Biochemist: The target is a 3-hydroxyisobutyrate dehydrogenase-like NAD-binding domain-containing protein from leotiomyceta, possibly just one domain: MGRKILRVGPEPYQVLLLKTTSNFLMAGLMELVAEAHVLAEKTGLGSAPLEELLKENFGPVIYTDSIRMTTGVYAPPIGEKPWSEVGLAIKDVGHDVEMAEQCGCSLPAGELALRHLKQAKLWGDKEGRSLDSTSVYGIVREEAGLDFETDLVKEKCRSRKD

The starting binder is a nanobody, numbered sequentially along the chain: QVQLVESGGGLAKPGGSLRLSCVATGTINLIIIMGWYRQAPGKDRELVAEILHNGGTNYADSVKGRFTISRDDAKNAVYLQMSDLKSEDTAVYYCNILQLTPGGSFGGYDGYWGQGTRVTVSS

Structure prediction before any mutation:
Amino acid sequence: MGRKILRVGPEPYQVLLLKTTSNFLMAGLMELVAEAHVLAEKTGLGSAPLEELLKENFGPVIYTDSIRMTTGVYAPPIGEKPWSEVGLAIKDVGHDVEMAEQCGCSLPAGELALRHLKQAKLWGDKEGRSLDSTSVYGIVREEAGLDFETDLVKEKCRSRKD
Amino acid sequence: QVQLVESGGGLAKPGGSLRLSCVATGTINLIIIMGWYRQAPGKDRELVAEILHNGGTNYADSVKGRFTISRDDAKNAVYLQMSDLKSEDTAVYYCNILQLTPGGSFGGYDGYWGQGTRVTVSS
Repeated sequence: MGRKILRVGPEPYQVLLLKTTSNFLMAGLMELVAEAHVLAEKTGLGSAPLEELLKENFGPVIYTDSIRMTTGVYAPPIGEKPWSEVGLAIKDVGHDVEMAEQCGCSLPAGELALRHLKQAKLWGDKEGRSLDSTSVYGIVREEAGLDFETDLVKEKCRSRKD
Repeated sequence: QVQLVESGGGLAKPGGSLRLSCVATGTINLIIIMGWYRQAPGKDRELVAEILHNGGTNYADSVKGRFTISRDDAKNAVYLQMSDLKSEDTAVYYCNILQLTPGGSFGGYDGYWGQGTRVTVSS
């Protein structure tokens, strides 16, 4: 009968696993914030009361994701760089999904977010634009029958395309 | 790499007024919250007032109606107009900001604190 060896700090492989798990979680949180904003718009609540609730009750990760959606950071105009390019998120979340398949489990929330990240990338490529990882918001909008771009984003793009 | 510089503290009499200023310099992105906190001797630091990127404000109950926060995004500055000062307002006042940061797969945010400016209210 043997005793398990008590570990002092994480192994290097465990540090990598922890960071990988964090990645799909971040994407899943962006997906949920995007869905909440679309619901707020469709019900007539509006983004402002929802974003205030997110600040008060959900902490800075959720609140800053919300800000990136509501201020138009999610979809920069042509020629502007995103804050966090969507392709990087696709690679990181794709790795999480591949690891889950190899270990015999699934990440349905992560897979949904990954699908929307890929769709946002394709939308951006067709438009010649580099999108932010929060651009899942544009895809969730389209799935609800709204335009990918909010009125704010359209105004920003209108002033740049001339 | 943001530096916050507070000014406008000092000595006041009860019923008097002071205006605190805080200017952010360095690598400024999108500042989403600017605020004032205070800490009296032997007490915990507490929020006094904050102003959000959309102009929304929040005040501690103890200062409502007496203090007004404002921001100037062109100068990356936040101000606290303090009126009807009371001895209970005696504290070190700290500027605080939260801003978005670019980079990585998901971006981030950082918070910064000023060094503080002393306010003393005594008869």

Where does it sit?

Structural biologist: Across several target helices and a loop carrying W83. CDR1 meets W83, Y63 and I67, CDR2 reaches E51 and K55, and CDR3 places F106 among the target's N23, M26, A27, M30 and A89. All structures here are computed, as is every verdict on binding; nothing is measured.

Biochemist: Taking mutations in the binder, does I32F with G107L gain affinity?

Structural biologist: No, predicted affinity falls sharply, and no reliable pose emerges. I32 lies against target Y63 and I67, while G107's backbone hydrogen-bonds to target S84. Either larger side chain could crowd its site.

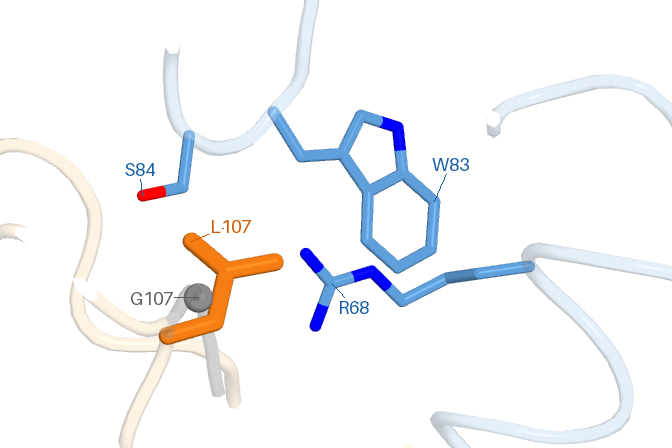
G107L near target R68, W83 and S84, with the old side chain gray, the new one orange and target residues blue. The close-ups each come from a single predicted structure, whose polar contacts are dashed; the discussion ignores those that don't recur across predictions.

Biochemist: What follows from I32K alone?

Structural biologist: Decline, predicted to be steep. The model cannot place this candidate confidently. Lysine presumably brings an unpartnered charge to the hydrophobic contact with target Y63 and I67.

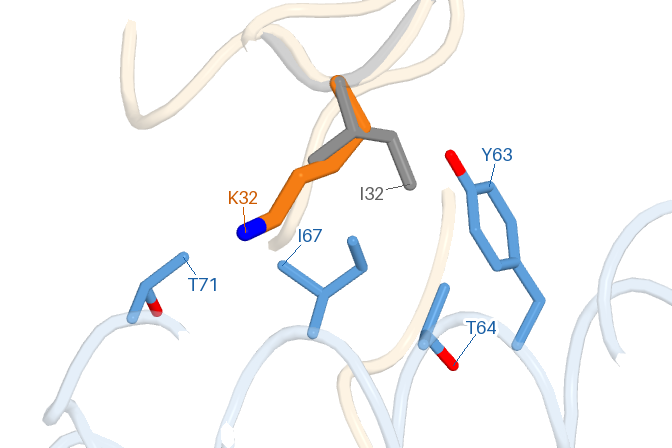
I32K laid onto the earlier pose, near target Y63, T64, I67 and T71.

Biochemist: What do N29G and L30F do to binding?

Structural biologist: They leave predicted binding about unchanged, so we keep the starting design. Phenylalanine adds target T71 and V73 to leucine's W83 contact, but glycine nearly lets go of W83, and binder H53 loses its hydrogen bond to E51. Gains and losses may cancel.

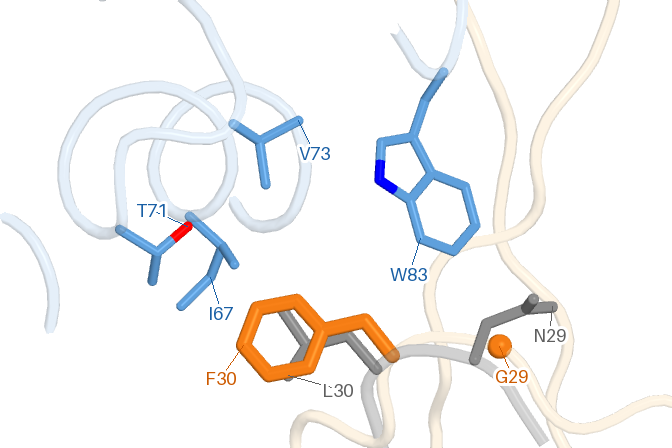
L30F and N29G beside target I67, T71, V73 and W83.

Biochemist: Is L100M with G104L and S105T favourable or unfavourable?

Structural biologist: Unfavourable, by prediction. Methionine adds target R68 to its T64 and W83 contacts. Threonine keeps serine's hydrogen bond to target D92 but loses those to L88 and S133. Backbone bonds to target S84 move from binder positions 103 and 107 to 104 through 106, suggesting a rearranged loop, with no single mutation clearly responsible.

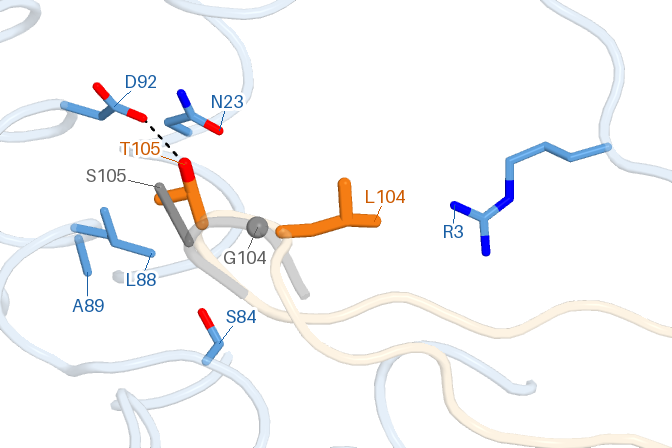
S105T and G104L with target R3, N23, S84, L88, A89 and D92.

Biochemist: Up, down or flat after E50Y and T101I?

Structural biologist: Down, in the model. Tyrosine rests against target K55 and hydrogen-bonds to E56, relieving a like-charge approach, but gives up glutamate's salt bridge to K55. Position 101 only grazes target W83 either way, so the lost bridge is the likelier cause.

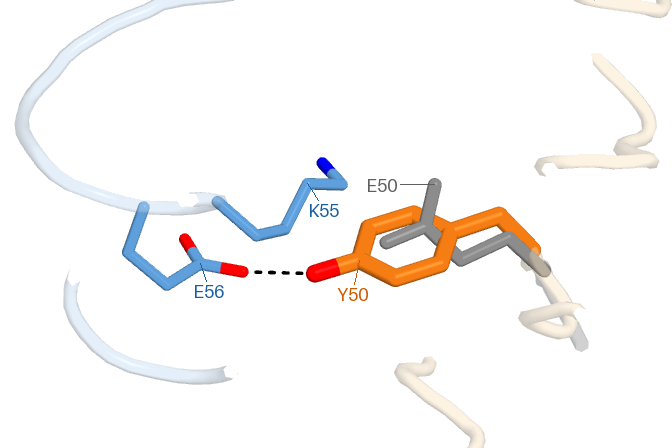
E50Y beside target K55 and E56.

Biochemist: How would you rate I33E, P102M and F106Y together?

Structural biologist: Very harmful, most likely, with no dependable pose predicted. I33 normally touches target Y63, and P102 touches W83. The candidate puts a charge on one hydrophobic contact, removes proline's rigidity and adds a hydroxyl in F106's largely nonpolar pocket. Any could be costly.

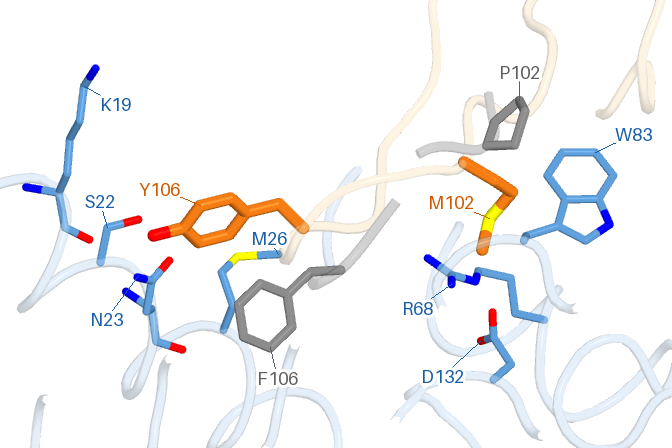
F106Y and P102M laid onto the earlier pose, with target K19, S22, N23, M26, R68, W83 and D132.

Biochemist: Is S105H a gain-of-affinity mutation?

Structural biologist: No, computed affinity drops. Histidine still hydrogen-bonds to target D92 and gains a backbone bond to S84, but loses serine's bonds to L88 and S133 and its A89 contact. The ring may be too large for that niche.

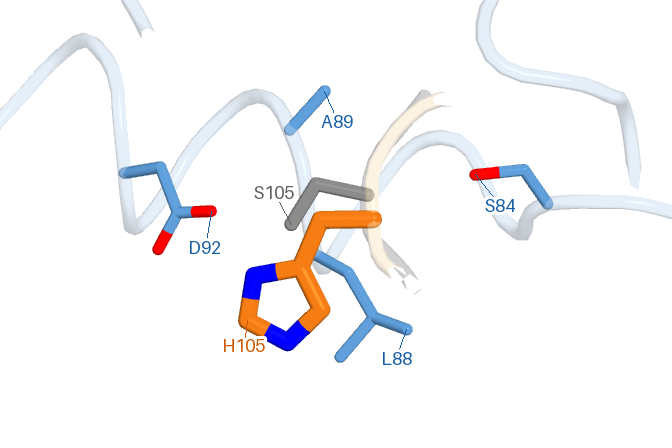
S105H among target S84, L88, A89 and D92.

Biochemist: A verdict on L100G with F106P?

Structural biologist: Decline, and a large predicted one, leaving no trustworthy pose. Glycine removes the side chain touching target T64 and W83, while proline replaces the pocket-filling ring and constrains the backbone. Both plausibly hurt.

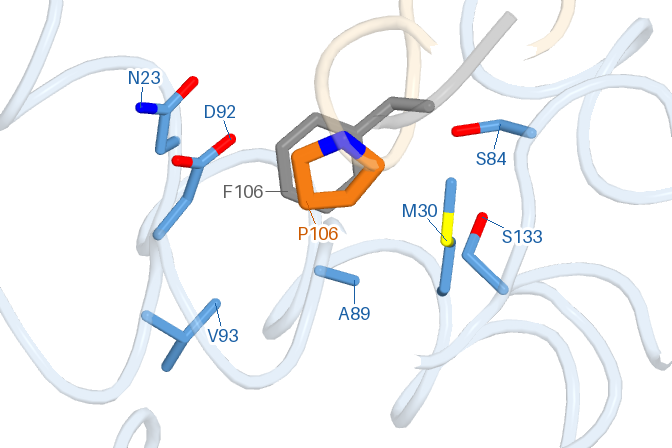
F106P with target N23, M30, S84, A89, D92, V93 and S133.

Biochemist: Explain the effect of L30G, G104W and Y109F.

Structural biologist: They badly impair predicted binding, and the pose becomes uncertain. Glycine strips away a contact with target W83, tryptophan adds bulk where G104 skims target S84, E85 and L88, and Y109, against target P60, V61 and T64, loses its hydroxyl. Their effects cannot be separated.

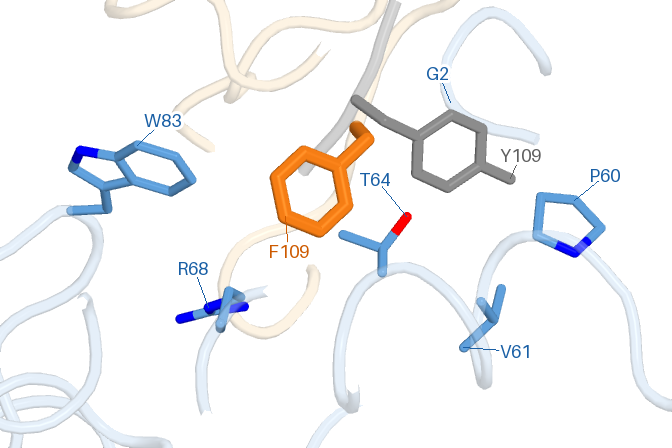
Y109F with target G2, P60, V61, T64, R68 and W83.

Biochemist: Favourable or unfavourable for L30M?

Structural biologist: Favourable in the prediction, and it becomes the current lead. Both side chains rest on target W83, so the contacts don't explain the gain. Flexible methionine may simply fit the ring better.

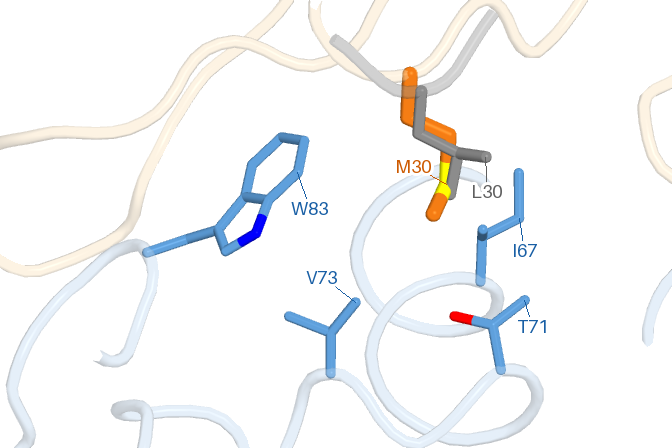
L30M near target I67, T71, V73 and W83.

Biochemist: Add N29S, S105A and Y109V to that: up, down or flat?

Structural biologist: Predicted binding goes down. Position 29 still touches target W83, but alanine cannot make serine's hydrogen bonds to target D92 and the L88 backbone. Valine keeps T64 while losing P60 and V61. Either loss in CDR3 could account for it.

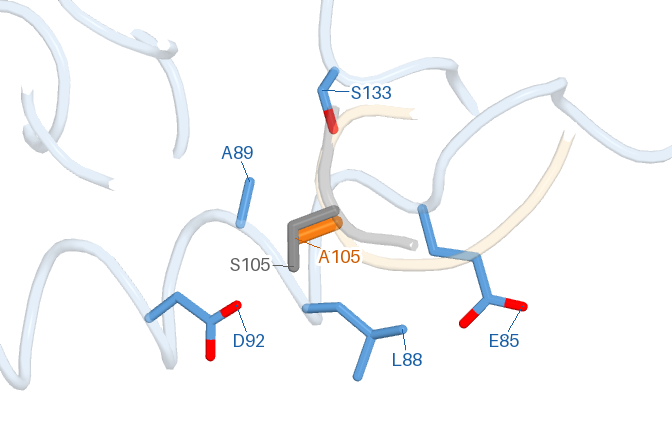
S105A with target E85, L88, A89, D92 and S133.

Biochemist: How does H53R rate?

Structural biologist: Harmful, the model suggests. Histidine hydrogen-bonds to target E51 and leans on I67. Arginine might seem a natural partner for E51, yet it holds no lasting contact, perhaps because its length is wrong from this position.

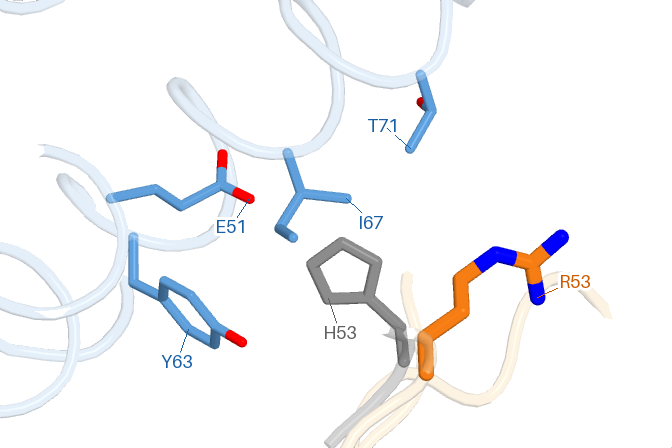
H53R near target E51, Y63, I67 and T71.

Biochemist: Do M30R, I32V and L98F together raise affinity?

Structural biologist: Yes, predicted affinity improves, making this the current lead. Arginine stays on target W83, a ring that suits a cation. Valine trades target Y63 for T64 and W83 while keeping I67, and F98 reaches target P60, V61 and T64, where leucine had no stable contact. The pose shifts too: binder E50 gains a hydrogen bond to Y63, while H53 loses its bond to E51. No one mutation can claim the credit.

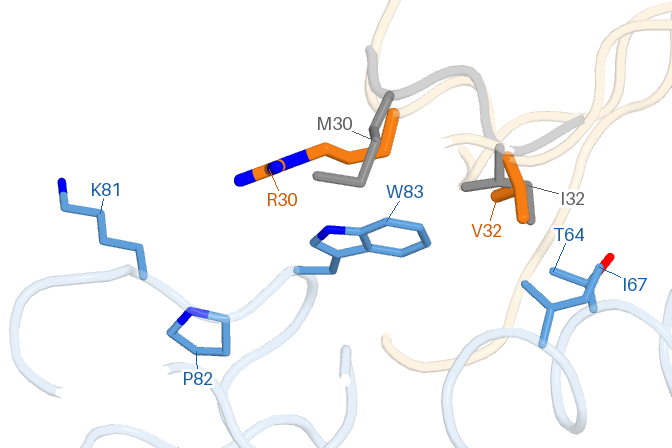
I32V and M30R, with the old binder laid onto the new pose, near target T64, I67, K81, P82 and W83.

Biochemist: The consequence of I33R with Y109H?

Structural biologist: Decline, a severe one as modelled. I33 sits against target Y63 and I67, whereas arginine scarcely reaches Y63. Histidine keeps target V61 and T64 but loses the hydrogen bonds that Y109 makes to D65 and R68 in this pose. Either change could contribute.

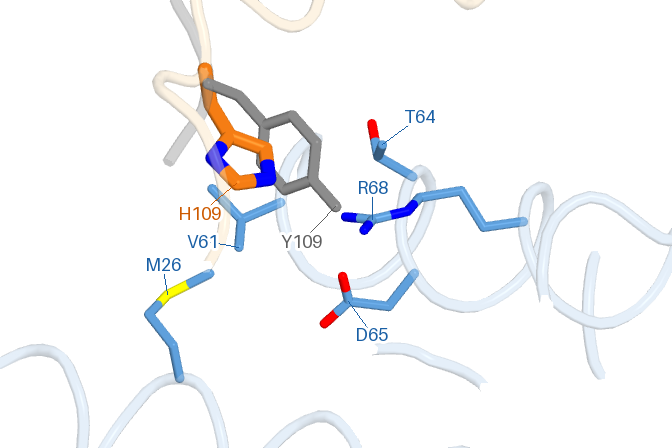
Y109H with target M26, V61, T64, D65 and R68.

Biochemist: What happens to binding with F106I and Y109S?

Structural biologist: It is predicted to stay about level, so the current lead stands. Isoleucine retains most of the pocket, touching target N23, M26, M30 and A89, and adds a backbone bond to S84. Serine also forfeits the D65 and R68 bonds. Unless something compensates here, that points to I33R as the previous candidate's bigger problem.

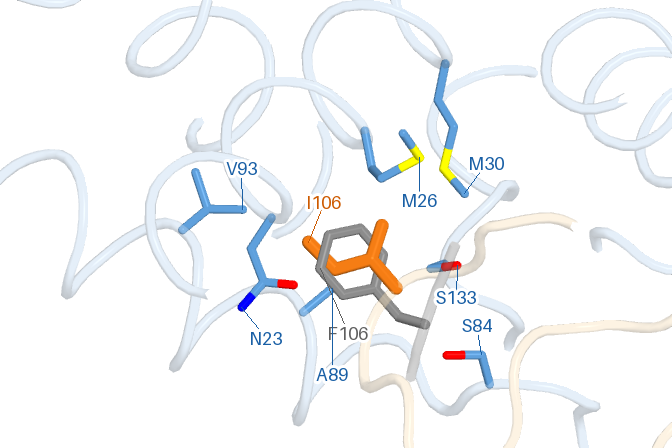
F106I among target N23, M26, M30, S84, A89, V93 and S133.

Biochemist: Is G56R with T101R favourable or unfavourable?

Structural biologist: Favourable, computationally, and both are kept. Binder R56 forms a salt bridge with target E51, where glycine offered nothing, and Y109 gains contact with target M26. Position 101 has no persistent contact before or after, so the bridge is the likelier explanation, though it isn't isolated.

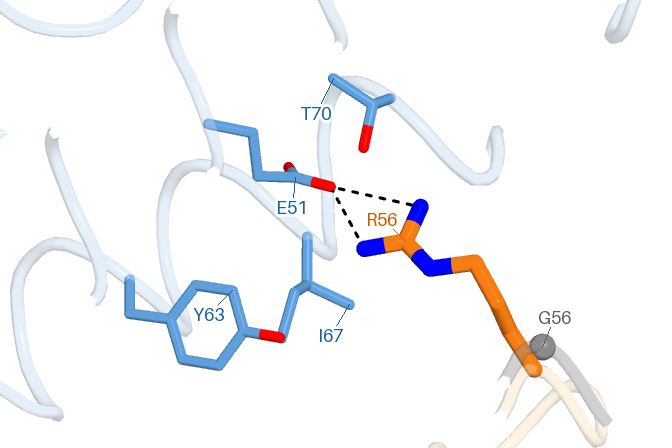
G56R with target E51, Y63, I67 and T70.

Biochemist: Which design comes out best overall?

Structural biologist: That one, carrying L30R, I32V, G56R, L98F and T101R. It has a confidently modelled interface and is predicted to bind far better than the start: QVQLVESGGGLAKPGGSLRLSCVATGTINRIVIMGWYRQAPGKDRELVAEILHNGRTNYADSVKGRFTISRDDAKNAVYLQMSDLKSEDTAVYYCNIFQLRPGGSFGGYDGYWGQGTRVTVSS

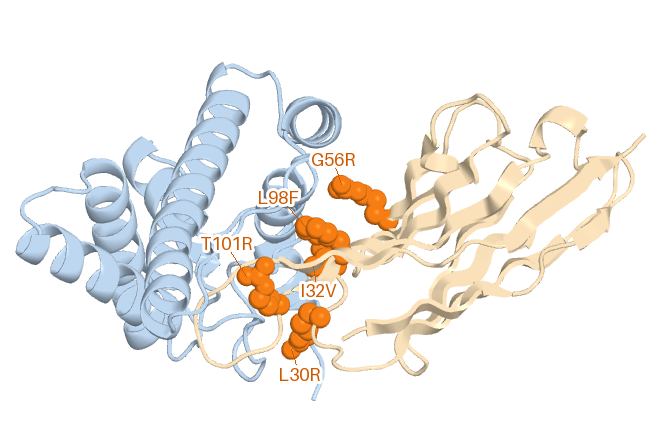
The final complex, target pale blue and binder pale orange, with side chains differing from the start as orange spheres.

Biochemist: So what does this target want from a binder?

Structural biologist: The predictions favour hydrophobic contacts edged by charge pairs. Binder positions 32 and 33 want compact nonpolar side chains around target Y63, T64 and I67. Target W83 takes L100 and a long side chain at binder position 30. The pocket by target M26, M30 and A89 wants a hydrophobe at 106, phenylalanine or perhaps isoleucine. F98 and Y109 cover target V61 and T64, though the tyrosine may be replaceable. At the edge, binder E50 pairs with target K55, and binder R56 with target E51.

The predictions argue against lysine at 32, arginine at 53 and, at least in the starting pose, replacing serine at 105. Charge at 33, proline at 106 and bulk at 104 or 107 also look risky, although those appear only alongside other mutations.